User: The target is ATP synthase subunit delta from Ignavibacteria.

Target sequence: MSYGKVAIRYATSFLESSIEKKTLDKATDDISVVLNAIESSSLLRRFLENPVVKTEQKKSVLREIFSKHVSADTINFIEFVVDKNRESALKDIAEKFLELKDEYSGVVRVEIKSAFELNAEQKKVIEQKFETLLNKKVVASYIVDEKVIGGFVAKVKDTVYDASIAHQLELLRQQLLKGSLLLN

Starting minibinder: EEVDFSRMSEEEFEDFFFEKFLEAVRRGDGRKAAEIFYLYHAARAARNKGDAKAYREFIRRLFGL

Here is the predicted structure of the unmutated complex.
């Protein structure tokens, strides 16, 4: 079983708690701090994956590392994850929390791959079109991939598209291929 | 045993700091482990920039040298 099911369970629990306590913004900042630390530190990743370190030692160390940077609620959540022996999934839990928070807040993340680097005007038009189509705030990331055929490929969430949304995204793609979107 | 920090490979640097970190963890010194964690990142950043003065200072603070 991949960490995906575990990540959903723990991230959902912390998200719901943060919403109930009205601490969602702080929890989001805190989880971002934790995720960045894991992504940028091989020492921390090796530590989280080390099977010989006892639970109480892991909790003590993680508390000392993070206590000056995140809230007590976030520290308690991290310690809970360690108590359940799921600390090796902490990166996945943090990533899922941020994804679920975006869904809760009405933000949609869009990944755009294109054969050529898009200019600022093209990016603005694409983002405005997606915001209109999805009726949500859009956060776009851009990747240049020479293997892309037909202008660009867009991925909206990891979940299944609504059929009406899929049609509207195809119209947007066709407009970009014809240059009409880029001229507006 | 003296360690020549100026001539460590990247792998030697990573392993040396992880072992020092883990020593503090095993003896129950979470505060020292966190100190090693933060000084490791400061030293790594200084090393990557080629800031030899800052690098030596962070190593000195970490090990009392």
């Amino acid at each position: 079983m991949s960490y995906g099911k575990v990540a959903i369970r723990y991230a959902t629990s912390f998200l719901e708690s943060s919403i109930e306590k009205k601490t969602l913004d702080k929890a989001t900042d805190d989880i971002s701090v934790v995720l960045n630390a894991i992504e940028s530190s091989s020492l921390l990743r090796r530590f989280l994956e080390n099977p010989v370190v006892k639970t109480e030692q892991k909790k003590s160390v993680l508390r000392e590392i993070f206590s000056k940077h995140v809230s007590a609620d976030t520290i308690n959540f991290i310690e809970f994850v360690v108590d359940k022996n799921r600390e090796s999934a902490l990166k996945d839990i943090a990533e899922k929390f941020l994804e679920l928070k975006d869904e809760y807040s009405g933000v949609v993340r869009v990944e755009i791959k294109s054969a050529f680097e898009l200019n600022a005007e093209q990016k603005k038009v694409i983002e405005q079109k997606f915001e209109t189509l999805l009726n949500k705030k859009v956060v776009a990331s851009y990747i240049v991939d020479e293997k892309v055929i037909g202008g660009f490929v867009a991925k909206v969430k990891d979940t299944v598209y609504d059929a009406s949304i899929a049609h509207q995204l195809e119209l947007l793609r066709q407009q970009l291929l014809k240059g009409s979107l880029l001229l507006n | 045993e003296e360690v020549d920090f100026s001539r460590m490979s990247e792998e030697e640097f990573e392993d040396f700091f992880f072992e020092k970190f883990l020593e503090a963890v095993r003896r129950g010194d979470g505060r020292k482990a966190a100190e090693i964690f933060y000084l490791y990142h400061a030293a790594r950043a200084a090393r990557n920039k080629g800031d030899a003065k800052a690098y030596r200072e962070f190593i000195r603070r970490l090990f009392g040298l």

Every structure and binding outcome discussed here is computed rather than measured.

Is binding preserved when the binder carries D15I, F18I, F21Y and Y38L?

Model: No, predicted binding is greatly reduced. In the starting binder, Asp15 forms a salt bridge with target Arg46, Phe18 and Phe21 lie against target Leu43 and Phe47, and Tyr38 hydrogen-bonds to target His69 and the Ile65 backbone. The variant cannot be placed reliably, so the cause is an inference: it gives up a charge pair and two aromatic rings at once.

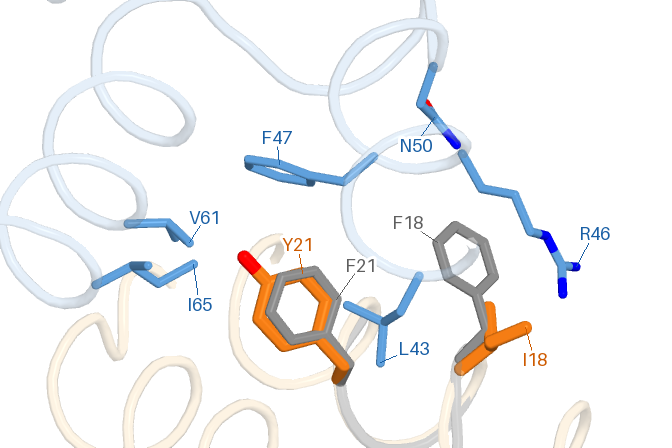
F21Y and F18I overlaid on the baseline pose near target Leu43, Arg46 and Phe47, with old side chains gray, new ones orange and target residues blue. Each close-up shows one of several predicted models, with close polar atoms joined by dashes; only those that persist from model to model count as bonds in the text.

User: How does binding shift, if at all, with G30A, F37Y, N48A and Y55F?

Model: It shifts upward in the prediction, and this design becomes the baseline. Binder Gly30 only grazes the target, whereas Ala30 rests against target Ser60 and Val61; alanine also generally steadies helices. Binder Tyr37 keeps phenylalanine's contact with target Ile65 but loses Ser41 and Leu44, while binder Arg44 gains a hydrogen bond to the target's Ser40 backbone. Binder positions 48 and 55 make no lasting contact. Ala30 plausibly helps, but is not tested alone.

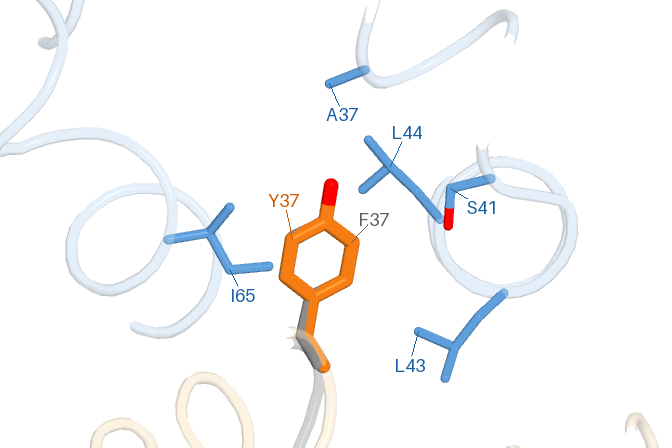
F37Y beside target Ser41, Leu44 and Ile65.

User: Are M8L and F18Y likely to make the binder stickier?

Model: Yes, it is predicted to be stickier, and both replacements join the baseline. Binder Tyr18 keeps the ring's contacts with target Leu43, Arg46 and Phe47, and adds hydrogen bonds to Asn50 and the Arg46 backbone. Tyrosine seems suited to this greasy patch with a polar rim. Binder Glu14 also gains a salt bridge to target Arg46. Binder position 8, in a loop, has no steady contact, though an indirect effect is possible.

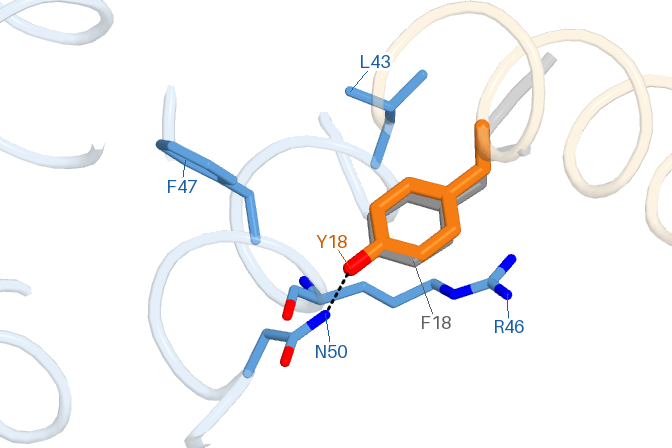
F18Y among target Leu43, Arg46, Phe47 and Asn50.

User: Could E19D and F21L give a tighter hold?

Model: No, the modelled hold stays similar, and the baseline stands. Binder Leu21 still meets target Leu43 and Phe47 but no longer reaches Val61, and binder Val25 loses target Phe47 and Val61. Binder position 19 stays off the interface. A smaller hydrophobic side chain apparently suffices at 21.

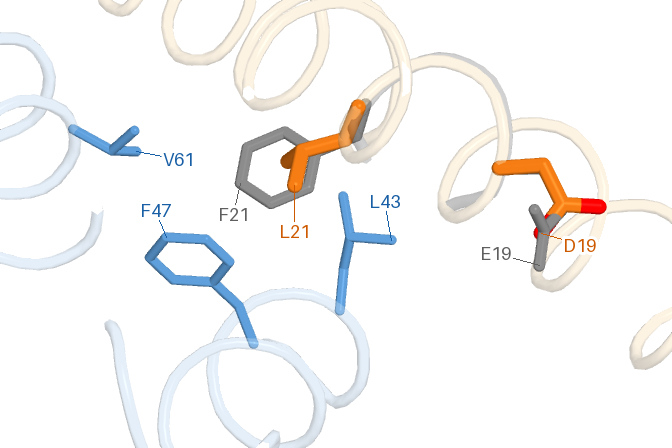
F21L and E19D, with target Leu43, Phe47 and Val61.

User: What do F21Y and Y40F do to affinity?

Model: They lower predicted affinity and are not kept. Binder Tyr21 still touches target Leu43, Phe47 and Val61, and binder Phe40 still touches Leu43, so the contacts do not explain the drop. One possibility is the cost of burying a hydroxyl among nonpolar side chains.

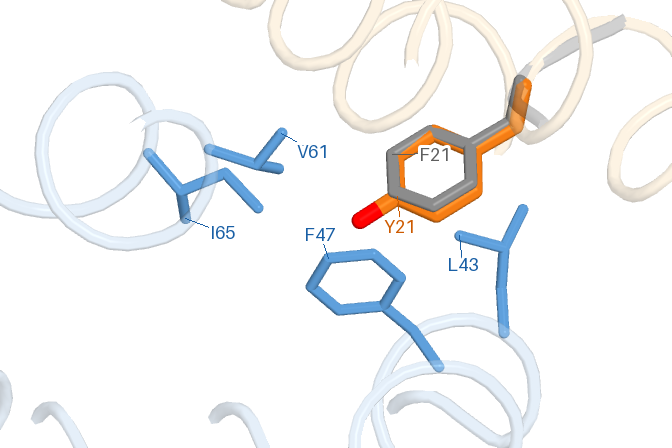
F21Y against target Leu43, Phe47, Val61 and Ile65.

User: Is binding preserved with V25S, R31Y, Y37F and Y38F?

Model: No, it is predicted to be reduced. Binder Ser25 keeps target Phe47 but loses valine's contacts with Gln57 and Val61. Binder Phe38 stays against target Ile65 without tyrosine's hydrogen bonds, and position 31 still only brushes target Glu64. Binder Phe37 spreads onto target Ser41, Leu43 and Leu44, which seemingly does not make up for the losses.

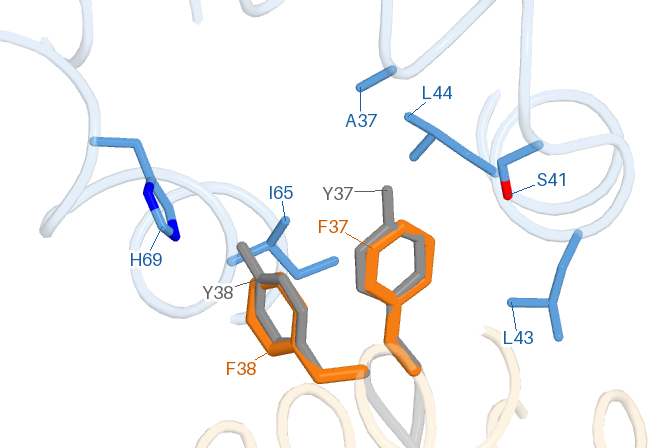
Y37F and Y38F near target Leu44, Ile65 and His69.

User: How does binding shift with E14D, G28S, A33V and Y37M?

Model: Computed binding shifts sharply downward. The binder's shorter Asp14 keeps its hydrogen bond to target Ser42 but loses the Arg46 salt bridge. Binder Met37 trades target Ile65 for Leu43 and Leu44, while binder Ser28 remains peripheral. Binder Val33 still touches target Val61, but binder Phe21 and Val25 no longer do, suggesting that the added bulk props the helices away.

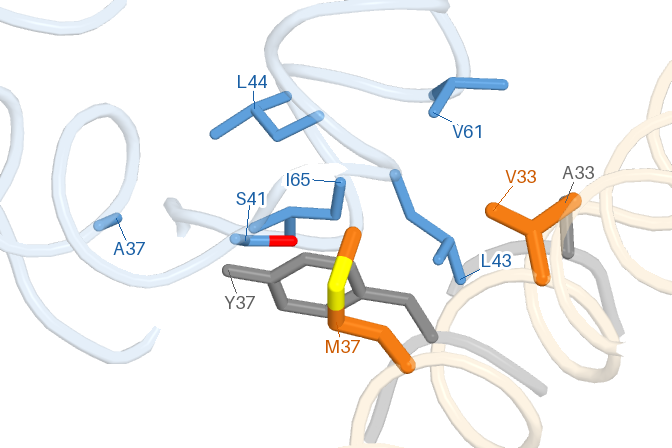
Y37M and A33V beside target Leu43, Leu44, Val61 and Ile65.

User: Are F21D, L22T, R31N and H41Y likely to make it stickier?

Model: No, it is expected to be far less sticky, and no dependable bound arrangement emerges. Binder Asp21 would put a charge against nonpolar target Leu43, Phe47 and Val61. Replacing binder His41 may also cost its hydrogen bond to target Ser41. Binder positions 22 and 31 hardly reach the target in the baseline.

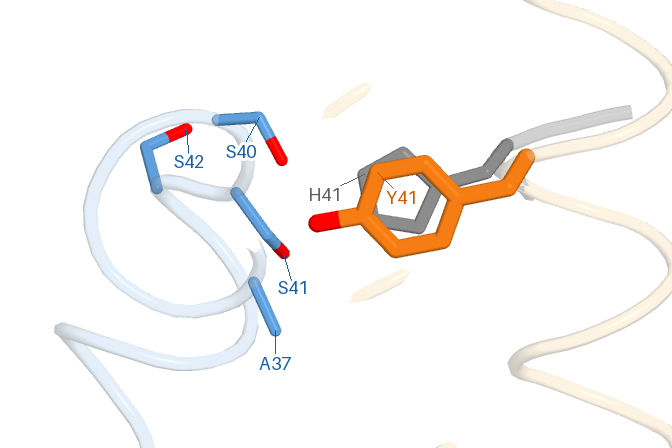
H41Y overlaid on the baseline pose near target Ser40, Ser41 and Ser42.

User: Could F17K and Y18M tighten the hold?

Model: No, the predicted hold is much looser. Binder Met18 keeps target Leu43 and Arg46 but loses Phe47 and tyrosine's hydrogen bonds, and binder Glu14 loses its salt bridge. Binder Lys17 presses on target Leu43, which phenylalanine only skims; its positive charge may be unwelcome near target Arg46.

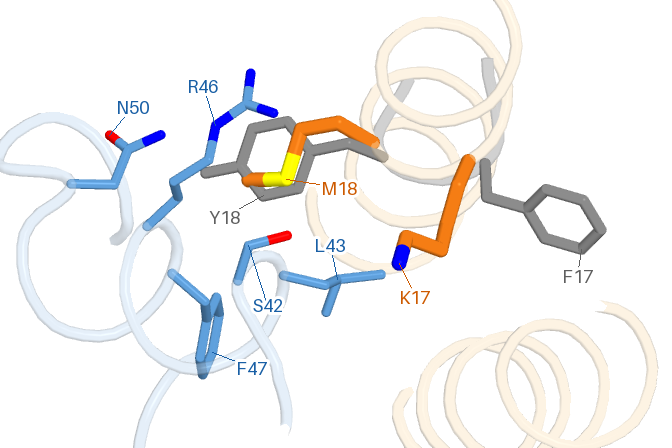
Y18M and F17K with target Leu43, Arg46, Phe47 and Asn50.

User: What do F17V, Y18F, A30D and A33K do to affinity?

Model: They lower computed affinity steeply, leaving no trustworthy pose. In the baseline, binder Ala30 and Ala33 fit against target Val61, where larger, charged side chains probably have neither room nor partners. Binder Phe18 also lacks the hydrogen-bonding hydroxyl, and Val17 removes a ring that might support the binder's fold.

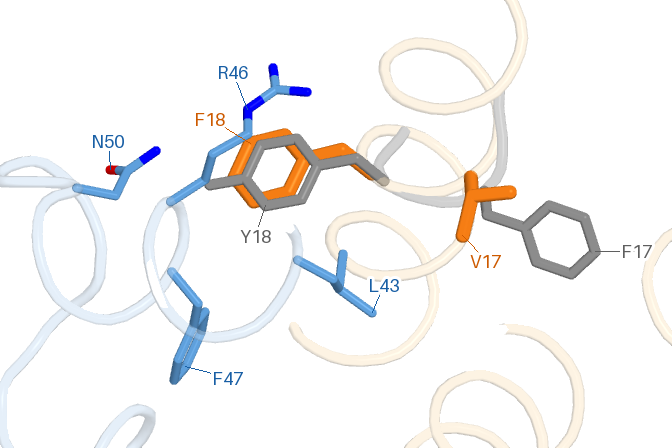
Y18F and F17V near target Leu43, Arg46, Phe47 and Asn50.

User: Is binding preserved in the E14L, F17R, A30L and R31M design?

Model: No, predicted binding is much reduced, and the binder's placement is uncertain. Binder Leu14 cannot reproduce glutamate's bonds to target Ser42 and Arg46, and binder Arg17 adds positive charge nearby. Binder Leu30 may also crowd target Ser60 and Val61.

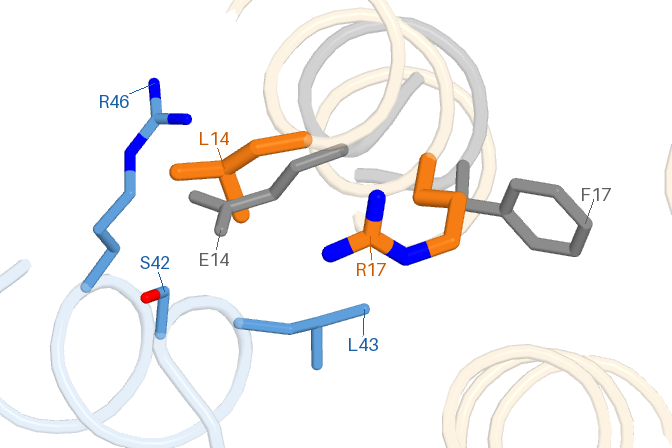
E14L and F17R beside target Ser42, Leu43 and Arg46.

User: Which way, if any, does binding shift with F21K, A30Y, A33L and A34T?

Model: It shifts far downward in the model, with no reliable complex to inspect. Binder alanines 30, 33 and 34 normally lie along the target helix bearing Val61, Glu64 and Ile65. Enlarging all three probably prevents that close approach, while binder Lys21 would bring charge into the hydrophobic patch.

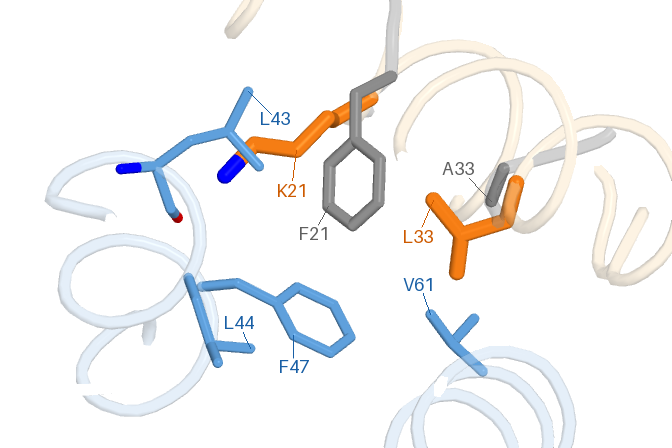
F21K and A33L overlaid on the baseline pose near target Leu43, Phe47 and Val61.

User: Are F17V, Y18E, R31N and A33L likely to add stickiness?

Model: No, the binder is predicted to be much less sticky and finds no convincing position. Binder Glu18 might seem a partner for target Arg46, but it removes the ring covering target Leu43 and Phe47. Binder Leu33 may also be too large beside target Val61.

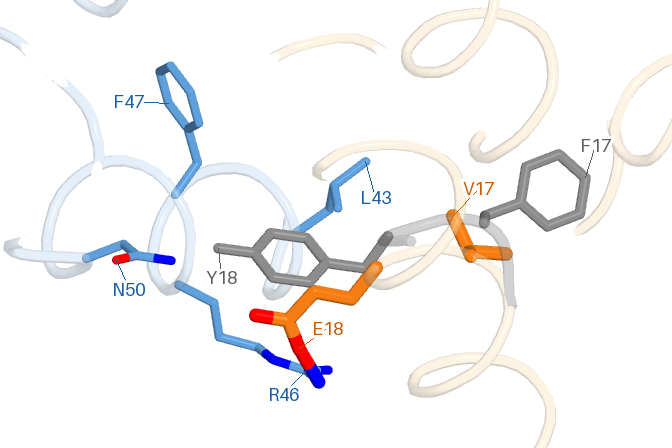
Y18E and F17V with target Leu43, Arg46, Phe47 and Asn50.

User: Could Y18F, F21L, R26Q and R44T give a tighter hold?

Model: No, the computed hold stays about the same, so the baseline is unchanged. Binder Phe18 keeps the ring contacts without the hydrogen bonds, and Leu21 again loses target Val61. Binder Gln26 and Thr44 give up hydrogen bonds to target Gln57 and Ser40, respectively. These bonds appear dispensable in this combination, suggesting that the ring at 18 matters more than its hydroxyl.

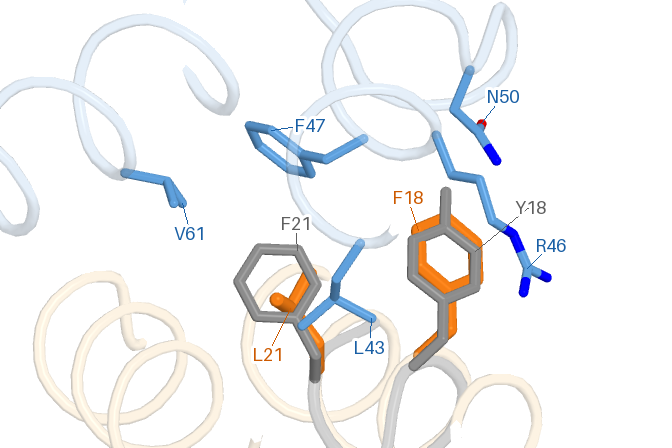
Y18F and F21L against target Leu43, Phe47, Asn50 and Val61.

User: What do E1S, F21L, A24M and Y38F do to affinity?

Model: They raise predicted affinity, and all four enter the baseline. Binder Leu21 now rests only on target Phe47, and binder Val25 loses target Phe47 and Val61. Binder Phe38 keeps target Ile65 but sheds its hydrogen bonds, while binder Glu14 gains contact with target Leu43. Binder Ser1 and Met24 make no steady contact. These changes, mostly losses, do not explain the improvement, and no single replacement can take the credit.

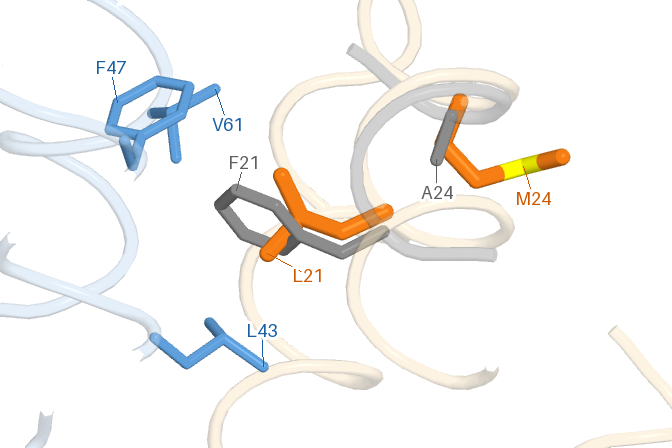
F21L and A24M, with target Leu43, Phe47 and Val61.

User: Which design is best overall?

Model: This one, which is predicted to bind far better than the start. It carries E1S, M8L, F18Y, F21L, A24M, G30A, F37Y, Y38F, N48A and Y55F.

Final sequence: SEVDFSRLSEEEFEDFFYEKLLEMVRRGDARKAAEIYFLYHAARAARAKGDAKAFREFIRRLFGL

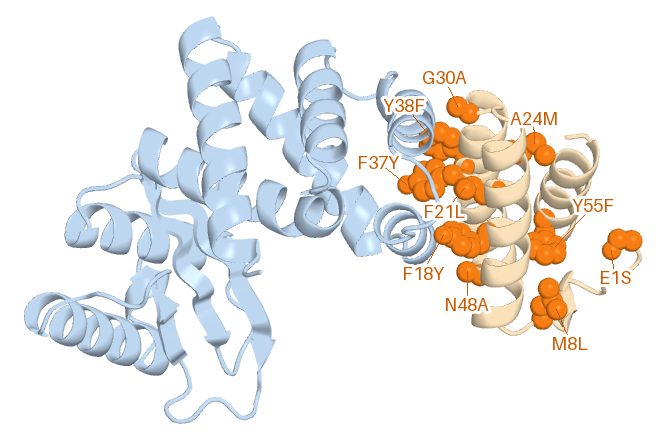
The final complex, with the target pale blue, the binder pale orange and side chains that differ from the start as orange spheres.

User: What does this target want from a binder?

Model: The predictions favor two helices covering target Leu43, Phe47, Val61 and Ile65, though each preference is inferred from combined replacements.

On the binder's first helix, they favor an aromatic ring at 18, with tyrosine able to reach target Asn50, and leucine or phenylalanine at 21. Binder Glu14 and Asp15 supply negative charge for target Arg46, and binder Val25 meets target Gln57.

On the second helix, they favor small alanines at 30, 33 and 34, and aromatic rings at 37 and 38 against target Ile65, with the hydroxyl at 38 optional. Binder Tyr40 covers target Leu43, and binder His41 hydrogen-bonds to target Ser41.

They disfavor designs with polar or charged residues at binder position 21, no ring at 18, positive charge at 17, or extra bulk at 30 and 33.